# Mutating an antibody Fv against a DUF6908 domain-containing protein

Target, a DUF6908 domain-containing protein from Halobacteria: MVKFRNIITSIVSQHGESIDSEFYLDIESDSDEIMDLSIERHGDELTICQYYLQRGDLMRDPEIRFRVESDGEWTPIAYRIDALNAYEYSTEGLDIDDVLETWAENLRSQGFLDS

Starting Fv, numbered sequentially along each chain: VH: EVKLEESGGGLVQPGGSMKLSCAASGFDFSDSAMDWVRQSPEKGLEWVAEIRSKSKGYAIHYAESVKGRFTVSRDDSKSSVYLQMNSLRAEDTGIYYCSGQSSLYWGQGTLVTVSA VL: QVVLTQSPGIMSASPGEKVTITCSASSSVIPVYWFQQKPGTSPKLWIYSTFFRISGVPARFRGSGSGTSYSLTISRMEAEDAATYYCQQKYYEELTFGGGTKLEIK

Modelled complex:
């Protein structure tokens, strides 16, 4: 979680936004081999999605919605994977830390965060 | 419990025809793309055809090796997908799997043998 | 048509050994899927979207790669991991599988 939160916060900052403000970012990759990234903050909800086109269809893979708590913690409440036609939702939070750790490493290696 | 069950395989002569069926249950079939995938010792796994869901216009795609000979169809009211195979060749021999939801779900397969 | 070339075709590994299976694409693809198949059974989706394990897949499995170069890694081989592994691309209109890698336990 901490790695993922730090990576996303840094990406958002590099694009001139603050993680705590209203924004919508659609970050296109320079390469056809890398999924595009969208990050949206609306109220206390933060939605992060990587997506690609499969035969012209938009495929969210994954899309995760977080509730940003008053103490700054991010609670994952929705998890969607179009490739699997899968959707999970819990107001109490989802147990997906392994997904988030993997995704944080991927975002760094894919070049979304400049050094 | 998700279940996909293929049927209709068997022995057929070259140039013959055969229709495979796949009955599905335990998932949202009407919102799922469905695929046929075949397997042989010589070629391994080989994608054959896809038919998309109603929300995707029932779009159909075929492997080049089967275009013009095979026709995929679906009946959402029966949660079933079909593969009509015409002008069969020895190279079409294999186990034919029904696969759902981007290969998340697989049936047990049905054997098709095309033998001169 | 995109060709996926898996390497090696066959390999053996001792328990606890690190295993890496590669999948090279003739053109850039995204993402790649991995399947595990044991004799007499249907393939099982194992890794989706290049990186992510299907629920129930042990944490020792990891997918990686981008563009034309992808890999499946087992950090510590277990006897139950002996199987044939296939990669797949769904980027282009014609879906293709790799030729398979048969992984055996020593």
């Amino acid at each position: 979680m901490v790695k993922f939160r730090n990576i996303i916060t840094s990406i958002v900052s590099q694009h001139g936004e603050s993680i705590d403000s209203e924004f919508y970012l659609d970050i296109e990759s320079d390469s056809d081999e890398i999924m595009d990234l969208s990050i949206e903050r609306h109220g206390d909800e933060l939605t992060i999605c990587q997506y690609y086109l499969q035969r012209g269809d938009l495929m969210r893979d994954p899309e995760i919605r977080f509730r940003v708590e008053s103490d700054g913690e991010w609670t994952p409440i929705a998890y969607r994977i179009d490739a699997l036609n899968a959707y999970e939702y819990s107001t109490e939070g989802l147990d997906i830390d392994d997904v988030l750790e993997t995704w944080a490493e991927n975002l760094r290696s894919q070049g979304f965060l400049d050094s | 419990e998700v279940k996909l069950e293929e049927s209709g395989g068997g022995l057929v002569q070259p140039g013959g025809s055969m229709k495979l069926s796949c009955a599905a249950s335990g998932f949202d079939f009407s919102d799922s793309a469905m695929d046929w995938v075949r397997q042989s010792p010589e070629k391994g796994l080989e994608w054959v055809a896809e038919i998309r869901s109603k929300s995707k216009g029932y779009a159909i795609h075929y492997a080049e090796s089967v275009k013009g000979r095979f026709t995929v169809s679906r009946d959402d009211s029966k949660s079933s997908v079909y593969l009509q195979m015409n002008s069969l060749r020895a190279e079409d021999t294999g186990i034919y799997y029904c696969s759902g939801q981007s290969s998340l779900y697989w049936g047990q397969g049905t054997l098709v043998t095309v033998s001169a | 048509q995109v060709v996926l070339t898996q390497s090696p075709g066959i390999m053996s590994a001792s328990p606890g050994e690190k295993v890496t299976i590669t999948c090279s694409a003739s053109s850039s693809v995204i993402p790649v899927y991995w399947f595990q198949q044991k004799p007499g059974t249907s393939p099982k989706l194992w890794i989706y979207s290049t990186f992510f394990r299907i629920s129930g897949v042990p944490a020792r499995f990891r997918g990686s790669g981008s563009g034309t170069s992808y890999s499946l890694t087992i950090s510590r081989m277990e006897a139950e991991d002996a199987a044939t592994y296939y990669c797949q691309q769904k980027y282009y209109e014609e879906l293709t599988f790799g030729g398979g890698t048969k992984l055996e336990i020593k």

All structures and binding effects described here were computed, not measured.

## Design 1: K to I at position L:90

L:K90, in CDR-L3, hydrogen-bonded through its backbone to Q54 (H: and L: mark the antibody's heavy and light chains; unprefixed residues are the target's). With isoleucine, the design was predicted to bind worse than the starting baseline. The backbone bond survived, but L:Y33 lost contact with A83, so the branched side chain may have disturbed nearby packing.

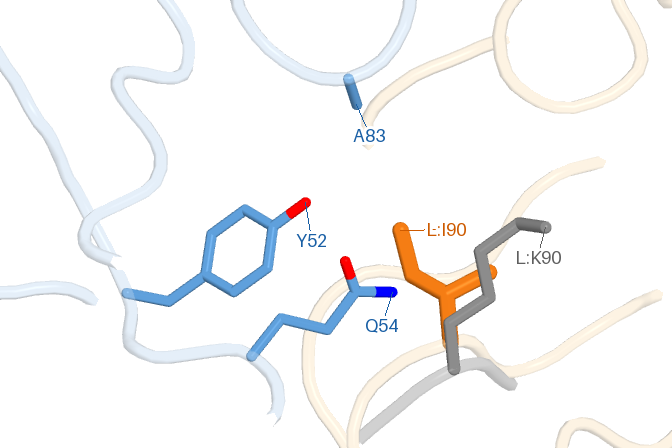
K to I at L:90 near Y52, Q54 and A83, with the old side chain gray, the new one orange and target residues blue. These views use one predicted model apiece and draw its polar contacts as dashes; the text goes by what most predictions agree on, which may be fewer bonds.

## Design 2: R to K at position H:52 and V to F at position L:29

H:R52 formed a salt bridge with D57, while L:V29 had no consistent target contact. This design was expected to be a much weaker binder. It could not be placed reliably on the target. Lysine may lack arginine's reach, or phenylalanine may have crowded CDR-L1.

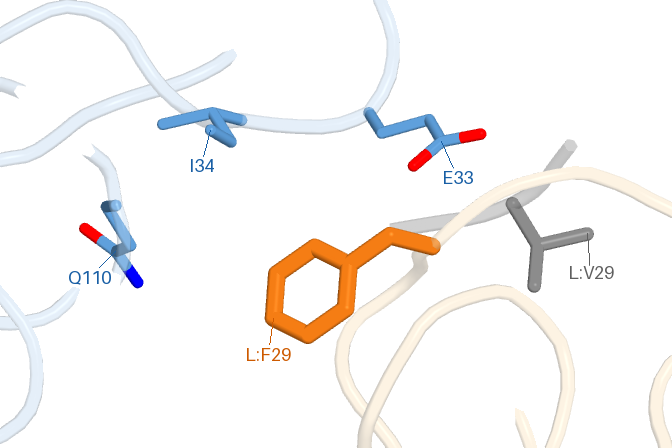
V to F at L:29, with E33, I34 and Q110.

## Design 3: I to Q at position L:30

L:I30, in CDR-L1, rested against I34 and M35. Glutamine was predicted to bind better and entered the baseline. Its amide hydrogen-bonded to the backbone of D32 and M35, suggesting that this target loop offered polar groups that isoleucine could not satisfy.

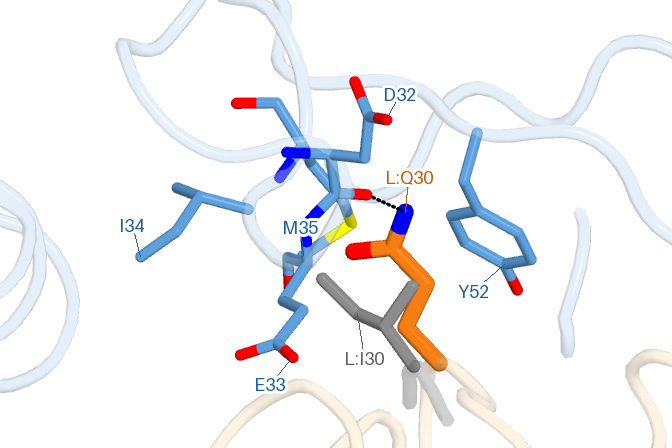
I to Q at L:30, beside D32, I34 and M35.

## Design 4: Q to S at position L:30 and Y to V at position L:48

L:Q30 made those backbone bonds, while the framework residue L:Y48 hydrogen-bonded to Y79 and lay against I81 and L84. The pair was predicted to bind far worse. Serine only grazed the loop, and valine kept just L84. Both were probably too short, though their effects could not be separated.

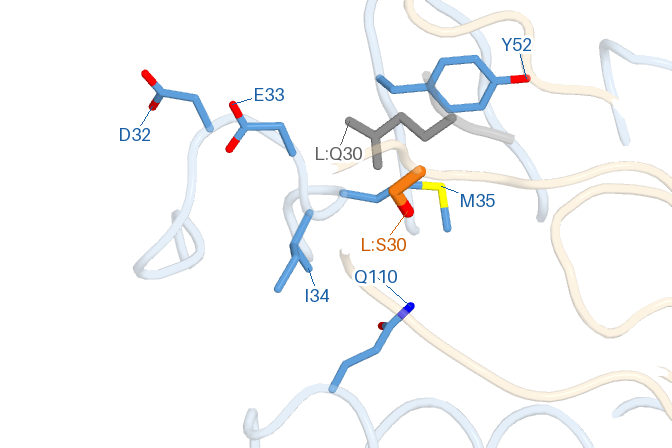
Q to S at L:30, beside target residues D32 to M35.

## Design 5: Q to L at position H:101 and F to Y at position L:51

H:Q101, in CDR-H3, bonded to the L84 backbone and touched N85; L:F51 leaned on N106. A weaker binder was expected from these mutations. Tyrosine kept N106 and added a hydrogen bond to Q110, but leucine retained only N85. Losing the backbone bond may have outweighed the gain.

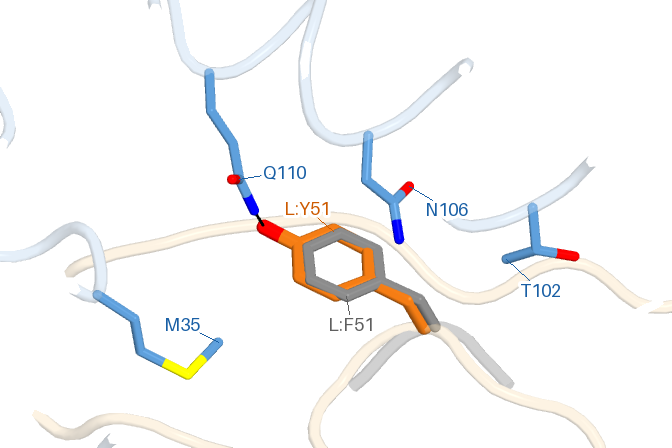
F to Y at L:51, with N106 and Q110.

## Design 6: S to G at position L:49 and F to L at position L:52

In CDR-L2, L:S49 hydrogen-bonded to D61, and L:F52 nestled among P62, V99, T102 and W103. The design was predicted to bind much worse, and its placement was uncertain. Removing the hydroxyl, the aromatic ring or both may have loosened this loop's hold.

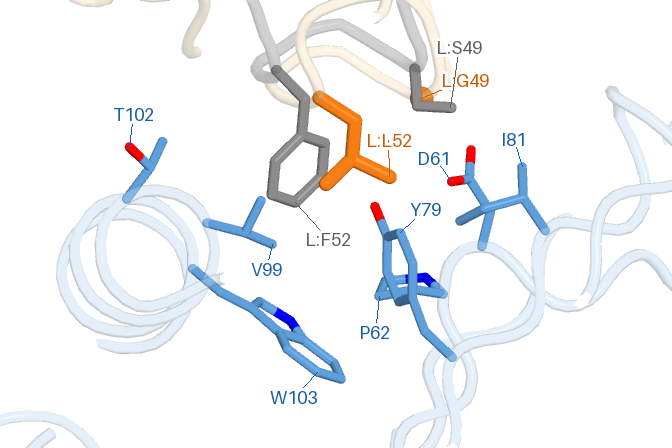
S to G at L:49 and F to L at L:52, with D61, P62, V99 and W103.

## Design 7: Q to K at position H:101

Here H:Q101, with its L84 backbone bond and N85 contact, was changed alone. The lysine version was expected to be a weaker binder. It scarcely reached either residue, and L:L95 lost contact with R55. Since leucine had also lost the bond, this site appeared to suit a neutral amide.

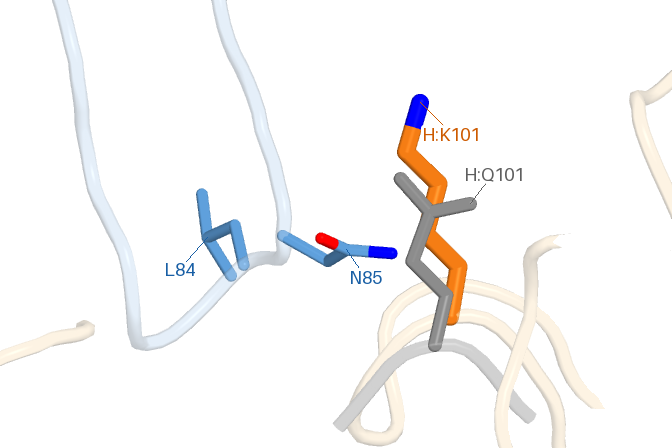
Q to K at H:101, beside L84 and N85.

## Design 8: P to S at position L:31

L:P31 sat against Y52. With serine, the Fv was predicted to bind worse. The contact persisted, leaving no obvious explanation, though proline's ring may have helped hold CDR-L1 in shape.

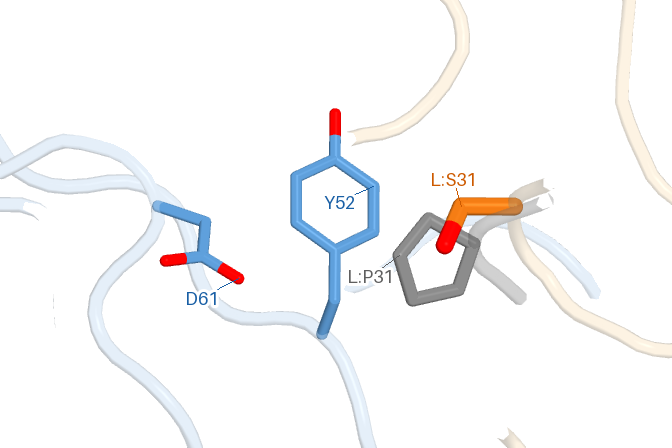
P to S at L:31, with Y52 and D61.

## Design 9: Y to L at position L:33 and F to Y at position L:52

L:Y33 hydrogen-bonded to Y52 and touched A83, while L:F52 occupied the patch around V99. Together, the mutations were expected to give a weaker binder. Leucine made no lasting contact, and the new tyrosine kept P62, V99 and T102 but lost W103. Either the missing ring at L:33 or a hydroxyl in a largely nonpolar patch could have been responsible.

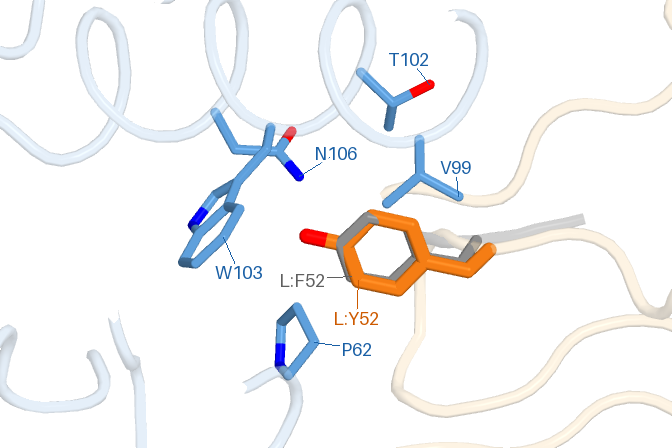
F to Y at L:52, among P62, V99, T102 and W103.

## Design 10: Y to S at position L:48

L:Y48 spanned Y79, I81 and L84. Serine was predicted to bind worse than the baseline. It only brushed L84. Elsewhere, H:E50 gained packing against R55, but L:Q30 lost its D32 bond and L:Y33 its A83 contact. This single mutation suggested that tyrosine's bulk and hydroxyl helped seat the wider interface.

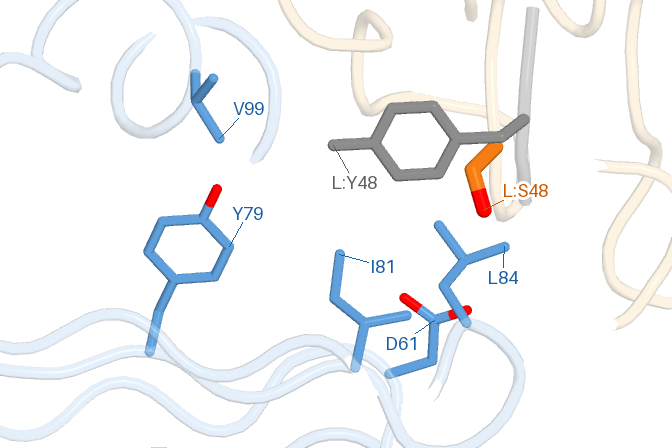
Y to S at L:48, with Y79, I81 and L84.

## Design 11: Y to Q at position L:48 and K to L at position L:90

L:Y48 held the same contacts, and L:K90 lay against Q54. The result was expected to be a far weaker binder. Glutamine reached I81 and L84 but made no bond to Y79, and leucine hardly met Q54. CDR-H3 gained packing on A83 and L84, while L:Y33 lost A83. Both positions had already fared poorly when mutated alone, so both mutations plausibly contributed.

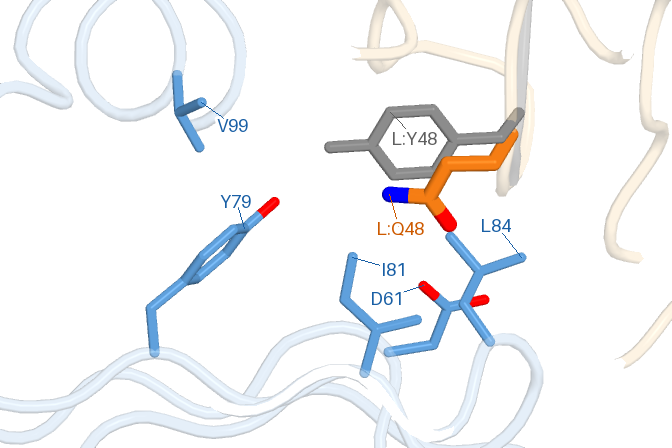
Y to Q at L:48, with Y79, I81 and L84.

## Design 12: Y to L at position L:92 and E to P at position L:94

In CDR-L3, the L:Y92 backbone bonded to R55, whereas L:E94 had no regular target partner. This design was predicted to bind better, and both mutations were carried forward. Leucine only skimmed R55, and proline made no steady contact. However, the L:K90 backbone now bonded to R55, L:E93 traded its backbone bond with R55 for packing, and L:L95 lost that contact. H:S102 also settled against L84. The benefit was probably indirect, perhaps from a reshaped or stiffer loop.

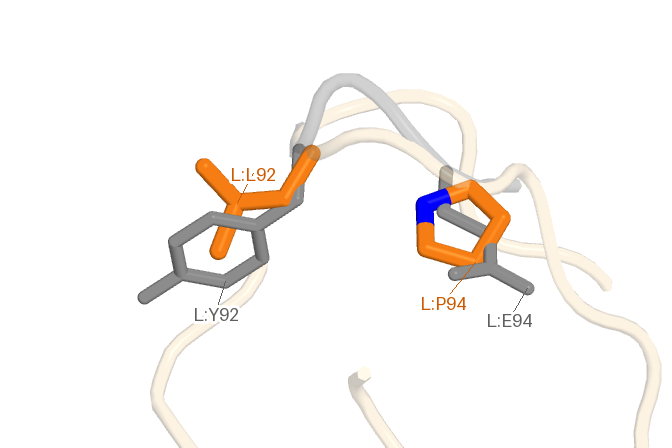
Y to L at L:92 and E to P at L:94, with no target residue close enough to draw.

## Design 13: S to H at position H:102 and Y to I at position L:48

H:S102 bonded to the A83 backbone and touched L84, which L:Y48 also contacted, along with Y79 and I81. The design was predicted to bind much worse. The Fv shifted: histidine lay against M59 and A83, and isoleucine kept only L84. Despite some new contacts, the bonds from H:D31 to N85 and H:Q101 to L84 disappeared. Histidine's bulk, the missing tyrosine or both may have caused the movement.

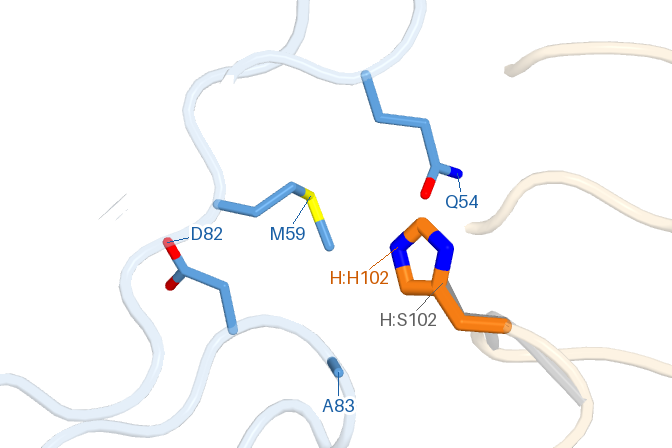
S to H at H:102 near M59 and A83, with the old binder laid onto the new pose.

## Design 14: Y to K at position L:48 and F to L at position L:52

L:Y48 covered Y79, I81 and L84, and L:F52 the patch around V99. Replacing both was expected to yield a much weaker binder. No dependable arrangement emerged, consistent with stripping aromatic rings from largely hydrophobic surfaces and placing a charge on one.

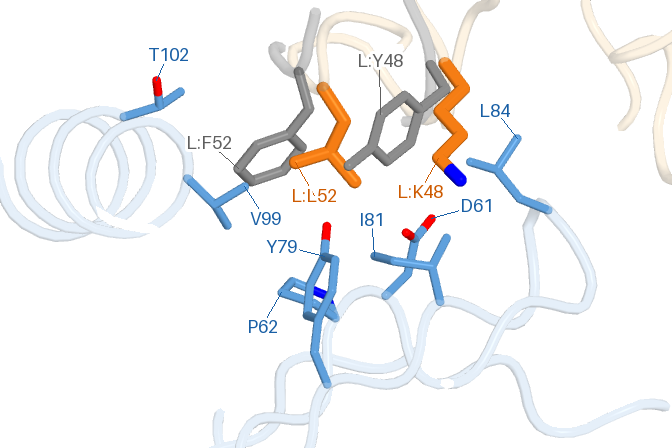
Y to K at L:48 and F to L at L:52, laid onto the earlier design's pose, with Y79, I81, L84 and V99.

## Design 15: S to N at position H:32 and S to A at position H:55

H:S32, in CDR-H1, only just reached N85, and H:S55 had no stable target contact. The design was expected to be a stronger binder and became the baseline. Asparagine hydrogen-bonded to N85, and H:Q101 gained a bond to the N85 backbone. Alanine still had no steady partner. The longer amide offered a plausible explanation, but neither mutation was tested alone.

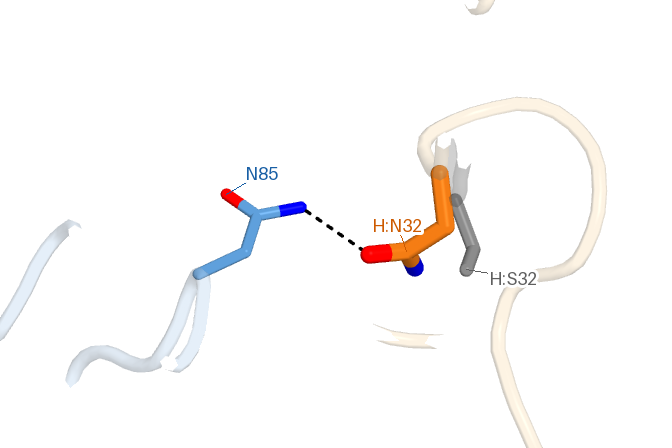
S to N at H:32, beside N85.

## Design 16: F to M at position L:52 and I to E at position L:54

In this baseline, L:F52 contacted V99 and T102, while L:I54 rested on L84. The pair was predicted to bind far worse. Methionine preserved its position's contacts, but glutamate made little contact with L84, and H:Q101 lost its N85 backbone bond. A carboxylate beside leucine was a likely penalty, although losing the ring may also have mattered.

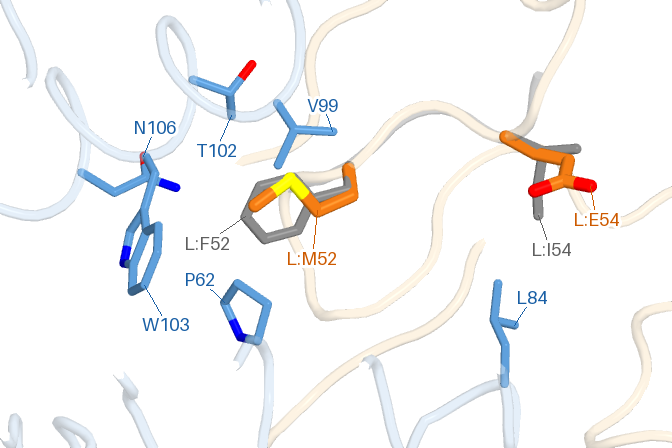
F to M at L:52 and I to E at L:54, with L84, V99 and T102.

## Design 17: S to G at position H:102

H:S102 bonded to the A83 backbone and lay against L84. With glycine, the Fv was predicted to bind about as well, and the baseline kept serine. Glycine left only faint contact with either residue, suggesting that serine's interactions contributed little overall.

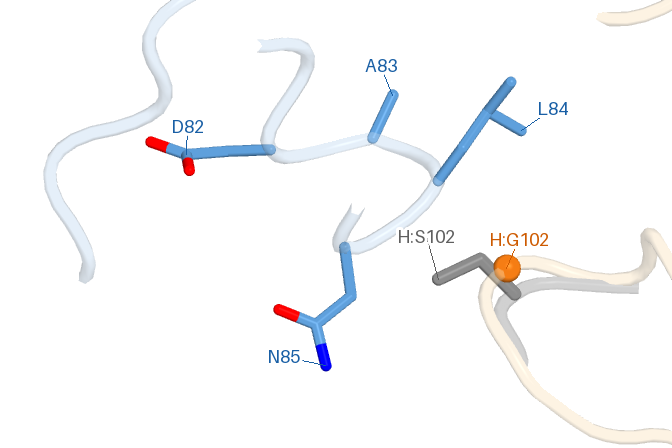
S to G at H:102, beside A83 and L84.

## What this target wants from a binder

Design 15 was the best overall and was predicted to bind far better than the starting Fv, with a confidently modelled interface. It carried L:Q30, L:L92, L:P94, H:N32 and H:A55.

Final sequence: VH: EVKLEESGGGLVQPGGSMKLSCAASGFDFSDNAMDWVRQSPEKGLEWVAEIRSKAKGYAIHYAESVKGRFTVSRDDSKSSVYLQMNSLRAEDTGIYYCSGQSSLYWGQGTLVTVSA VL: QVVLTQSPGIMSASPGEKVTITCSASSSVQPVYWFQQKPGTSPKLWIYSTFFRISGVPARFRGSGSGTSYSLTISRMEAEDAATYYCQQKYLEPLTFGGGTKLEIK

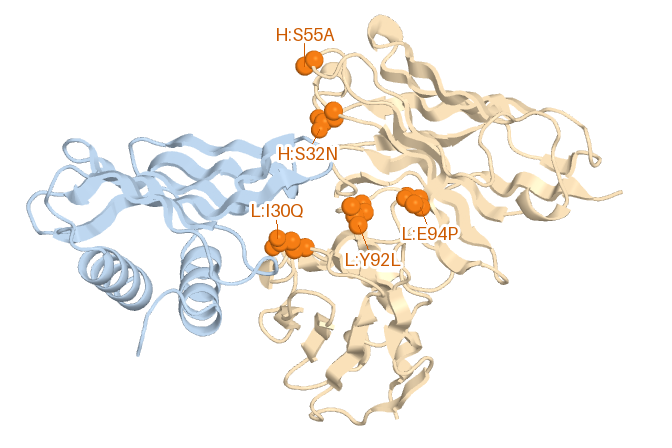
The final complex, with the target pale blue, the binder pale orange and side chains differing from the start as orange spheres.

The predictions favored a hydrophobic core: tyrosine at L:48, covering I81 and L84 while bonding to Y79, phenylalanine at L:52 against V99 and T102, and isoleucine at L:54 against L84. Every design replacing L:Y48 or L:F52 fared worse, though only L:Y48 was tested alone.

Around that core, they favored neutral amides long enough to hydrogen-bond: L:Q30 at the D32 loop, and H:Q101 and probably H:N32 at L84 and N85. Proline suited L:31, lysine suited L:90, and H:102 accepted serine or glycine.

The final model also paired H:R52 and H:K56 with D57, H:E50 and L:E93 with R55, L:R53 with D98, and L:R62 with E105, though these salt bridges were not individually tested.

The predictions argued against shrinking the core aromatics, putting charges beside L84, or trading the amides for side chains unable to make their hydrogen bonds.